# Side-chain choices in a minibinder against Legionella single-stranded DNA-binding protein

The target is the single-stranded DNA-binding protein of Legionella, which coats and protects DNA exposed during replication and repair. The site is a stretch of beta strands and neighboring loops, where aromatic side chains sit among polar and positively charged ones.

Target sequence: MTASLNRVQLIGNLGADPKSIAGKDGQSFVTATLATNESFKQNDEWQTRVEWHQLVLFGKLTKIAEYLKKGSQVYLEGKLRSNQWTDNEGKTRQALSIVVSHIQLLNSSKSADESSNKTAEEHMAQMREILQPDSEEIPY

Starting binder, 92 residues: DPWSMFYYFDELFEKLMNRLVSLIDKNAKSEEDKAALQSGVFYLMIAKGYGLDDAHAEKYLKQFSPSQQKTLREAWEMVKEYAEEYEKKLNQ

A model of the two together, with the target as the first chain:
């Protein structure tokens, strides 16, 4: 029997406010973007490369979107999912996404919901409840 | 599985993805904008896979900028055309 591991861990910043339709979360899903930065030296000058990642959240994790905004710094874990195809020139193309299994807001001083009277402590408490591992199954 | 319709007919899926990539490349104004449009396309594909309708897609799209909305509406039409062709092939 061959074992395999498909795990991604990232720290980065959201590229935009996550967008979703409010409602019941039985079969809920959210897509989002994450930017990660890498500094490197080229010609004695420091450069920054930005890598964009596509995120998908399913189920109760979609409630985390209420606490996230453009620029929110997060730690996440998930698995890679890819779709491949051949373009009109015969080249193999690939679209990657990360199916998130765990996510943690690292920049808690900025509220994800400014229209609410919730304090930073209340936001962190609600996020801790959402992130509790009482259901591990993430279908996609 | 919201992705199952996209795996069944390779050539049909390739046609869709090439159209979507071309649409995004033509309209994206920056790498950040490109990422946002890709995220929107992923959402619309998953939404169609779950059988969600035009009303759902329109509520989702209203959250984007006007230029992004225009692009993503075109993407939604392409995804719907794919779903119709998929159903036709299943019935052959």
């Amino acid at each position: 029997m061959t074992a395999s591991l498909n795990r991604v861990q990232l720290i980065g910043n959201l590229g935009a406010d996550p967008k979703s339709i409010a409602g019941k979360d039985g079969q809920s899903f959210v897509t989002a973007t994450l930017a990660t930065n890498e500094s490197f030296k080229q010609n004695d000058e420091w450069q920054t490369r930005v890598e964009w990642h596509q995120l998908v959240l399913f189920g109760k994790l979609t409630k985390i979107a209420e606490y996230l905004k453009k620029g929110s710094q997060v730690y996440l874990e998930g698995k890679l999912r890819s779709n491949q195809w051949t373009d009109n020139e015969g080249k193999t193309r690939q679209a990657l996404s990360i199916v998130v299994s765990h996510i943690q807001l690292l920049n808690s001083s900025k509220s994800a919901d400014e229209s609410s009277n919730k304090t930073a402590e209340e936001h962190m408490a609600q996020m801790r409840e959402i992130l509790q591992p009482d259901s591990e199954e993430i279908p996609y | 599985d919201p992705w199952s319709m996209f795996y069944y007919f390779d050539e049909l899926f390739e046609k869709l993805m090439n159209r979507l990539v071309s649409l995004i490349d033509k309209n994206a104004k920056s790498e950040e904008d490109k990422a946002a449009l890709q995220s929107g396309v992923f959402y619309l594909m998953i939404a169609k896979g779950y059988g969600l309708d035009d009303a759902h897609a329109e509520k989702y799209l209203k959250q984007f900028s006007p230029s992004q909305q225009k692009t993503l509406r075109e993407a939604w039409e392409m995804v719907k055309e794919y779903a119709e062709e998929y159903e036709k092939k299943l019935n052959q």

All structures here are computer models, and the effects on binding are predicted from them, not measured. Each variant is made from the best design so far, called the template, and compared with it.

## Helix 1 and the contacts beyond helix 2

Asn18His changes a residue in binder helix 1 that hydrogen-bonds to target Trp85 and the backbone of Thr86 while resting against Asp87. Predicted affinity after this mutation is sharply reduced. The variant has no reliable modeled placement, but a plausible reading is that the larger, rigid imidazole cannot reproduce the hydrogen-bond geometry of a compact amide.

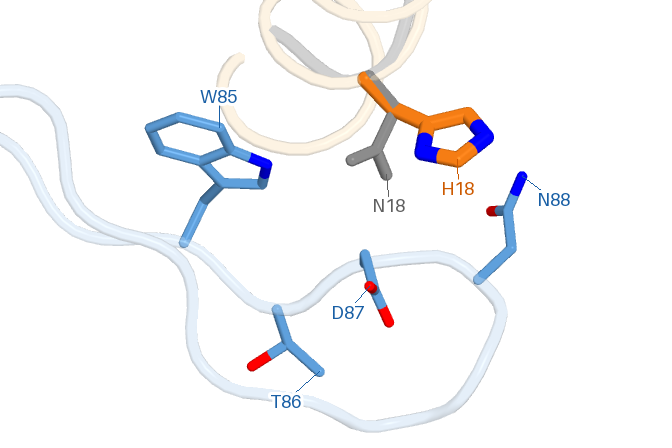
Asn18His overlaid on the template's pose, with the old side chain gray, the new one orange, and target Trp85, Thr86, Asp87 and Asn88 blue. Dashes in these pictures mark polar contacts in a single prediction; the discussion ignores those that don't recur across predictions.

Leu52Gly removes a binder loop side chain that lies against target Phe29. If this mutation is made, binding is predicted to be far poorer. No dependable complex emerges. Glycine probably leaves part of the aromatic ring uncovered, and it may also loosen the link between helices 2 and 3.

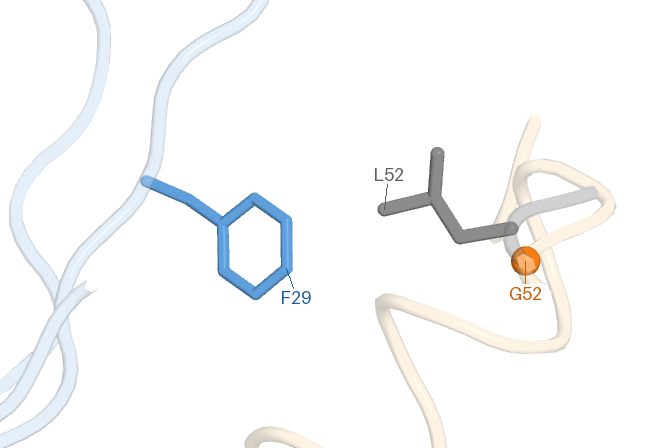
Leu52Gly superimposed on the template's pose, beside target Phe29.

Gln63Met alters binder helix 3, where glutamine leans on target Lys19 and hydrogen-bonds to the backbone of Ser20. As modeled, the swap appears to impair binding severely. Methionine's contacts are uncertain, but a long nonpolar chain may be an awkward neighbor for a charged residue and exposed backbone.

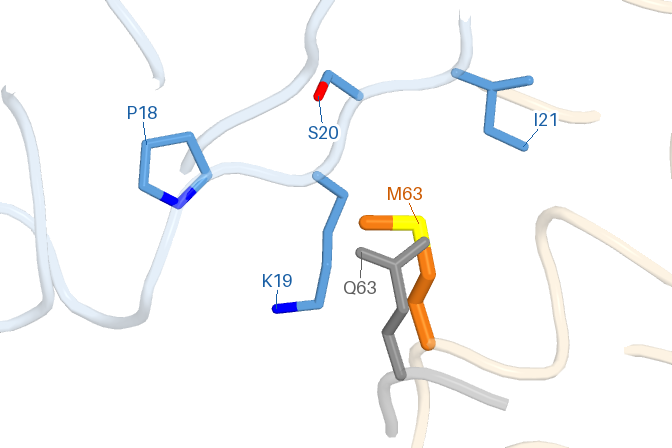
Gln63Met with target Pro18, Lys19, Ser20 and Ile21.

## Helix 2 against the strands

Ser39Tyr sits midway along binder helix 2. The serine hydrogen-bonds to target Thr31 and the backbone of Ala32, while its own backbone bonds to Thr31 and Gln54. Computed affinity after the change is much lower, and the binder cannot be placed with confidence. The helix runs very close to the sheet here, so a tyrosine ring likely forces the two apart.

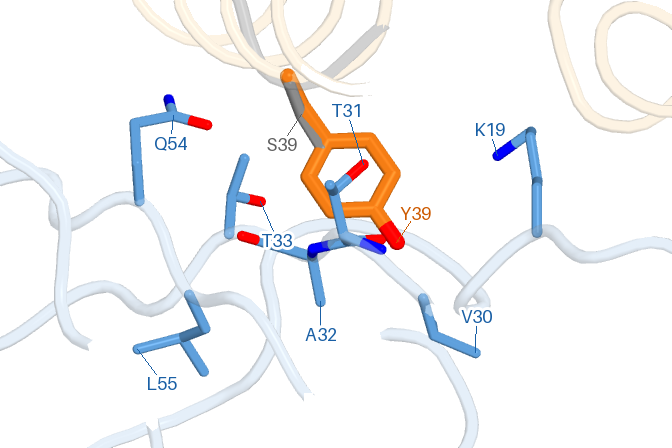
Ser39Tyr laid onto the template's pose, among target residues including Thr31, Ala32, Thr33 and Gln54.

Glu32Phe, earlier in the same helix, replaces a glutamate that touches target Trp52 and forms a salt bridge with Lys70. With this mutation, binding is expected to be far weaker. There is no trustworthy pose to inspect. Although a tryptophan is nearby, a bulky ring with no hydrogen-bonding groups may fit badly in this partly polar spot.

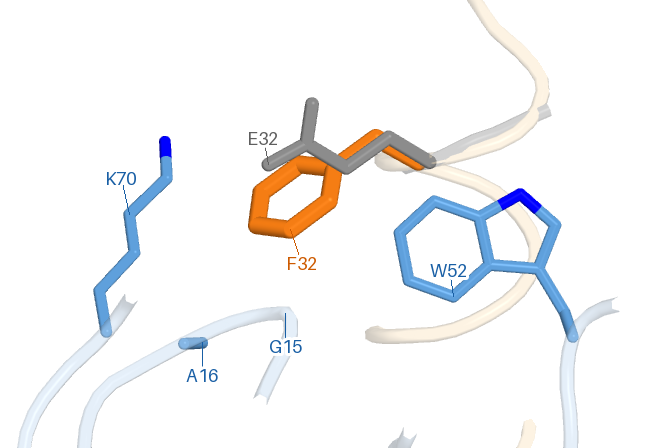
Glu32Phe overlaid on the template's pose, near target Gly15, Trp52 and Lys70.

## Charge on helices 1 and 3

Glu14Lys reverses the charge of a binder helix 1 residue lying against target Trp85 and Thr86. In the model, this appears to damage binding badly, and the docking becomes uncertain. The glutamate has no salt bridge to lose, so its contacts do not readily explain the size of the effect.

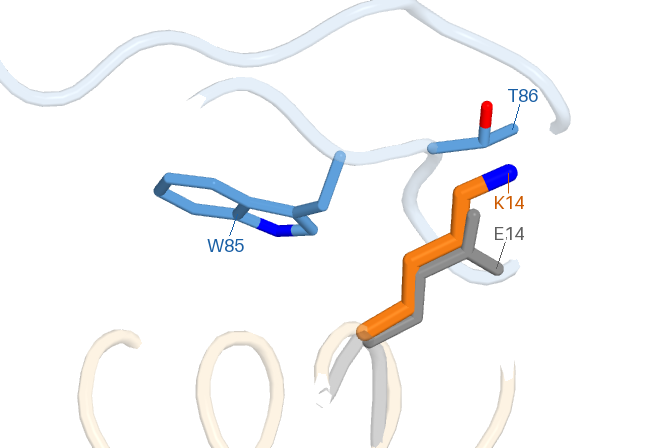
Glu14Lys superimposed on the template's pose, with target Trp85 and Thr86.

Gln63Glu puts an acid of almost identical shape in place of the binder amide beside target Lys19 and Ser20. Predicted affinity is greatly reduced, with no convincing arrangement of the complex. A carboxylate could in principle pair with the lysine, but it is costly to strip of water and may be repelled by a backbone carbonyl.

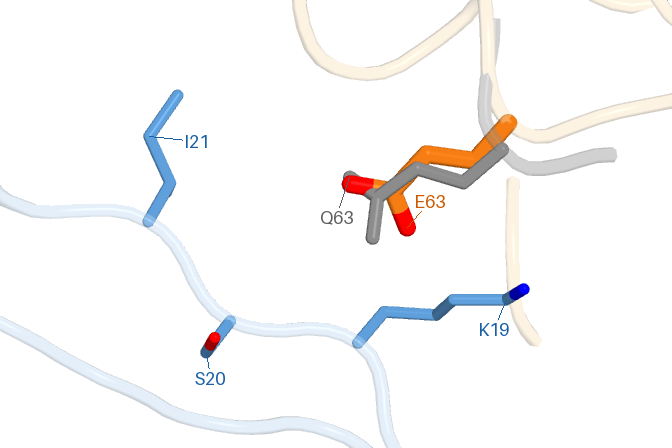
Gln63Glu beside target Lys19, Ser20 and Ile21.

## Around target Phe29 and Arg81

Ile46Val trims one carbon from a binder helix 2 residue nestled against target Phe29, Val56 and Phe58. If it is made, binding is expected to be much poorer. The modeled placement is unreliable, but valine probably falls short of filling this hydrophobic patch, and it is also somewhat less suited to a helix.

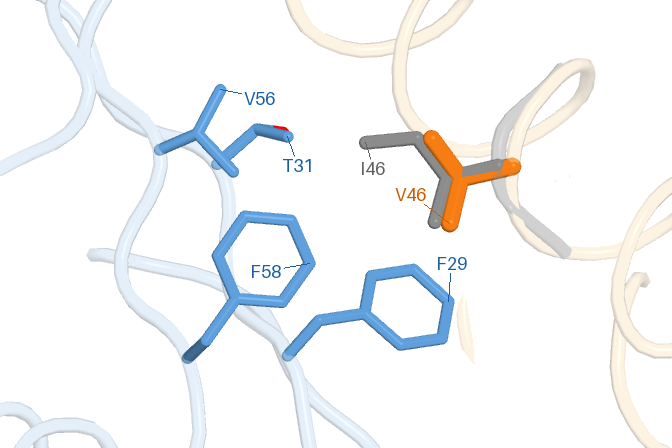
Ile46Val laid onto the template's pose, with target Phe29, Thr31, Val56 and Phe58.

Tyr7Leu changes the binder's N-terminal loop, where tyrosine lies along target Arg81 and hydrogen-bonds to it. Modeling suggests that this impairs binding heavily, and it gives no clear position for the leucine. A flat aromatic face may matter here, since it can cover an arginine in a way that a branched aliphatic chain cannot.

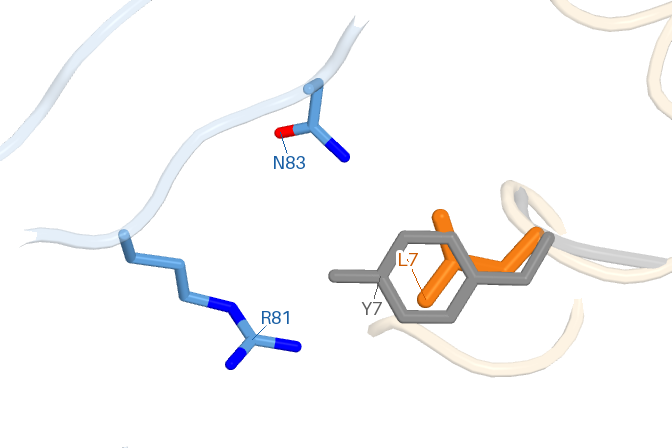
Tyr7Leu overlaid on the template's pose, near target Arg81 and Asn83.

Ala47Met lengthens a binder helix 2 residue that only grazes target Phe29. Computed affinity drops steeply, and no well-defined complex results. Light contact need not mean spare room: methionine may crowd the target ring or the binder side chains already around it. The starting design remains the template.

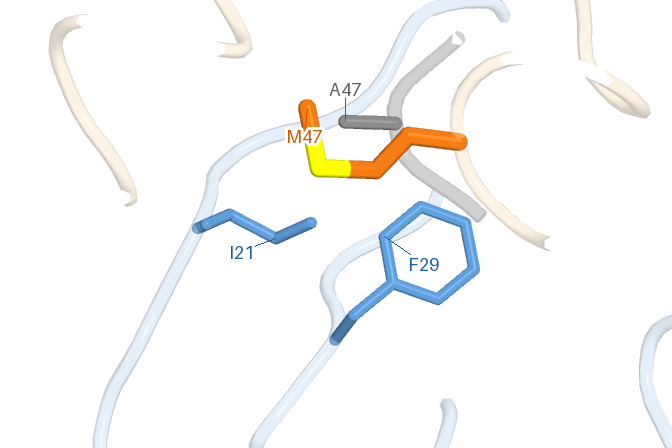
Ala47Met with target Ile21 and Phe29.

## The N-terminal loop and the start of helix 2

Phe9Lys replaces a binder loop residue that has no consistent contact with the target. With this mutation, binding is predicted to be better. The lysine hydrogen-bonds to target Asn83, suggesting that a flexible donor reaches a partner the phenyl ring cannot use.

Other contacts shift too. Binder Trp3 picks up target Phe58, binder Phe42 trades target Gln54 for Thr31 and Val56, and binder Tyr7 loses its hydrogen bond to target Arg81. Part of the gain may therefore come from the interface settling differently. This variant becomes the template.

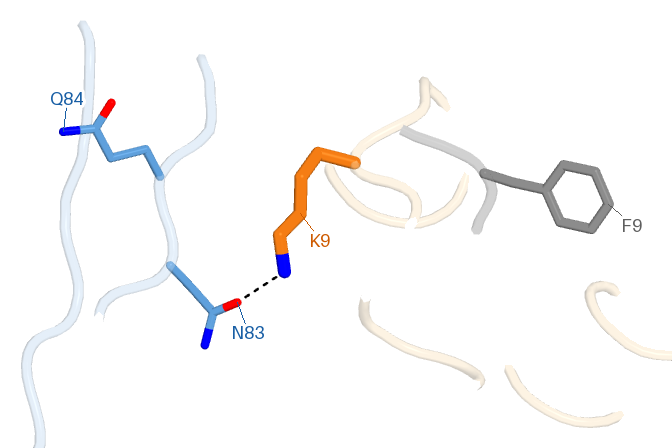
Phe9Lys with the old binder laid onto the new pose, beside target Asn83 and Gln84.

Glu32Gln neutralizes the binder glutamate that touches target Trp52 and pairs with Lys70. As modeled, it appears to leave binding about the same. Glutamine keeps the Trp52 contact and exchanges the salt bridge for a hydrogen bond to the backbone of target Gly15, while binder Trp3 gains contact with target Tyr140. Taken with Glu32Phe, this suggests that size and polarity matter more here than charge. The template keeps Glu32.

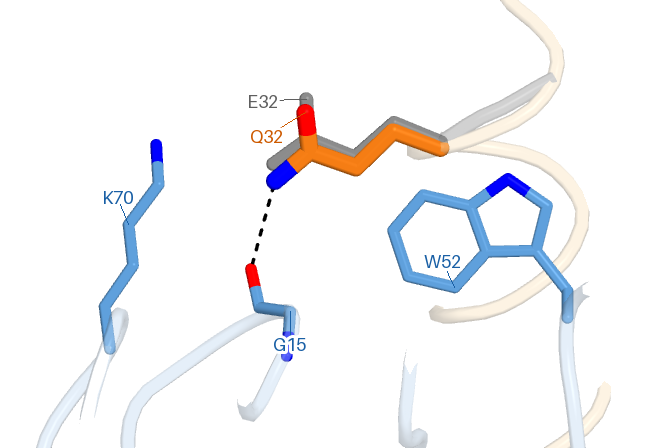
Glu32Gln with target Gly15, Trp52 and Lys70.

## The hydrophobic face of helix 2

Tyr50Asp replaces a binder ring that, in the current template, covers target Gln27, Phe29 and Phe58, with a hydrogen bond from its backbone to Gln27. Predicted affinity afterward is far lower. No credible pose is available, but aspartate would remove a broad contact surface and put a charge beside nonpolar rings, which likely accounts for the loss.

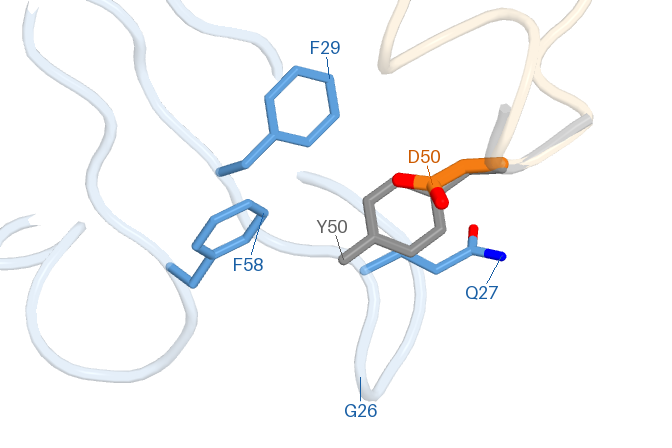
Tyr50Asp superimposed on the template's pose, near target Gln27, Phe29 and Phe58.

Ile46Phe enlarges the binder isoleucine, which now rests on target Phe29 and Phe58. If this change is made, binding is expected to be much worse, and the ring's placement is unresolved. Since valine also fares badly, the position seems to need a particular size and shape as well as hydrophobicity.

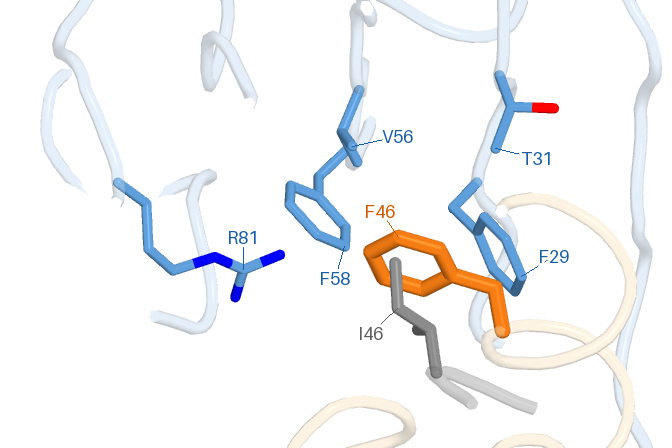
Ile46Phe among target Phe29, Thr31, Val56, Phe58 and Arg81.

Phe42Leu shrinks a binder side chain that meets target Thr31, Val56 and Ser97. The modeled mutation appears to enhance binding. Leucine retains Thr31 and Val56 and gives up Ser97, so no added contact explains the gain. It may simply fit between helix and sheet with less strain. Leu42 joins Lys9 in the template.

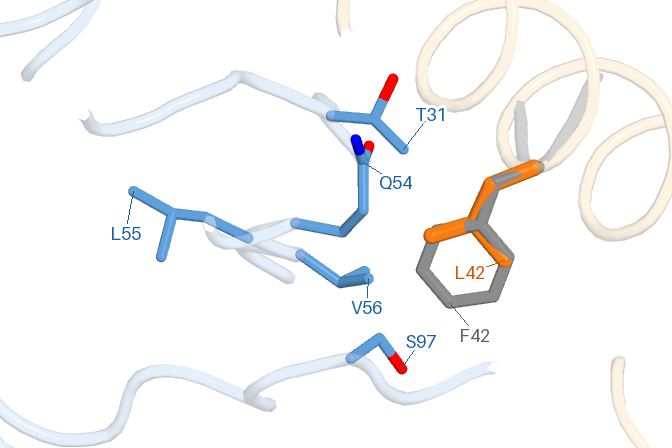
Phe42Leu with target Thr31, Gln54, Val56 and Ser97.

## The flanks at target Lys19 and Trp85

Gln63Gly deletes the binder side chain that touches target Lys19 and bonds to the Ser20 backbone. Computed affinity is essentially unchanged. Glycine only brushes Lys19, and binder Phe64 loses its contact with that residue. The glutamine's hydrogen bond thus looks dispensable, at least in this template, so methionine and glutamate probably suffer from what they introduce. The template keeps Gln63.

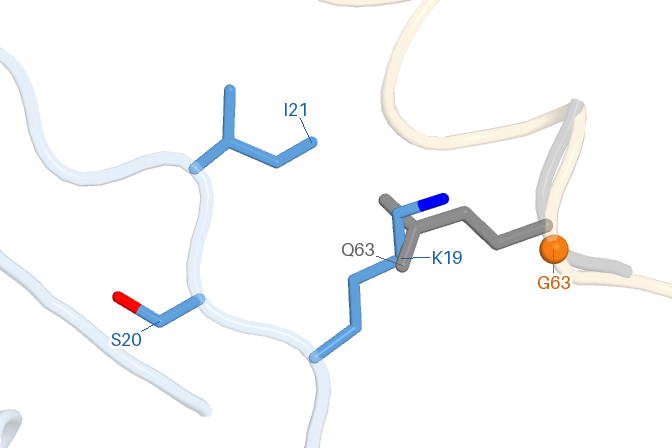
Gln63Gly beside target Lys19, Ser20 and Ile21.

Met17Trp changes a binder helix 1 residue that sits against target Trp85. With tryptophan here, binding is predicted to be far poorer, and the model offers no secure placement. Flexible methionine can mold itself to the target's indole, whereas a second rigid indole probably crowds it.

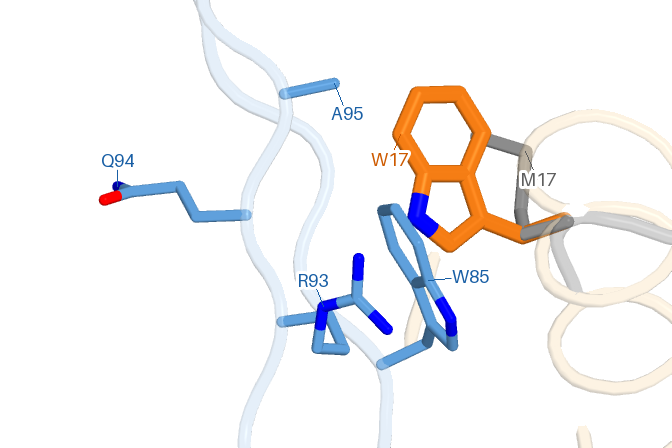
Met17Trp laid onto the template's pose, with target Trp85, Arg93, Gln94 and Ala95.

## The whole interface

The best design of the series carries Phe9Lys and Phe42Leu. It is predicted to bind far better than the starting design, and its interface is modeled with confidence.

Final sequence: DPWSMFYYKDELFEKLMNRLVSLIDKNAKSEEDKAALQSGVLYLMIAKGYGLDDAHAEKYLKQFSPSQQKTLREAWEMVKEYAEEYEKKLNQ

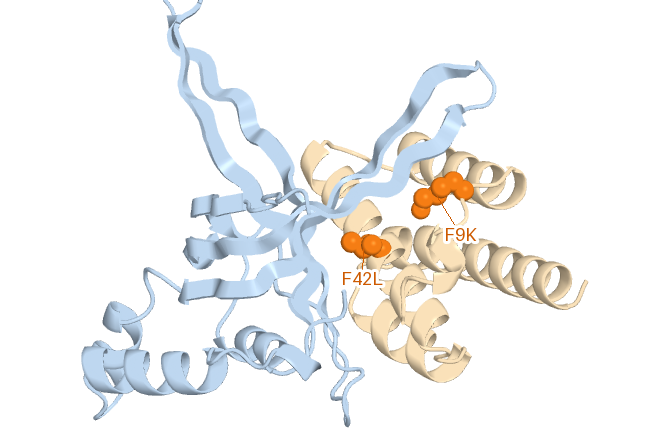
The final complex, with the target pale blue, the binder pale orange, and the side chains from Phe9Lys and Phe42Leu as orange spheres.

The predictions favor a binder whose helix 2 fits closely against the target's strands. That means a small polar serine at binder position 39, leucine at 42 against target Thr31 and Val56, and isoleucine at 46 against target Phe29, Val56 and Phe58. Binder Tyr50 and Leu52 add hydrophobic cover around target Phe29, with a small alanine at 47 alongside.

Around target Trp85, the models prefer the binder's flexible Met17, compact amide Asn18 and acidic Glu14. In the binder's N-terminal loop they favor aromatic Tyr7 and a lysine at 9 that reaches target Asn83. There is limited freedom at binder position 32, which accepts glutamate or glutamine, and at 63, which accepts glutamine or glycine.

On the binder, the predictions argue against extra bulk at 17, 18, 39 and 47, either a smaller or a larger residue at 46, and loss of hydrophobic surface at 50 or 52. They also disfavor leucine at 7, lysine at 14, phenylalanine at 32, and methionine or glutamate at 63. Although the site is rich in aromatic residues, it appears to reward a close fit more than added rings.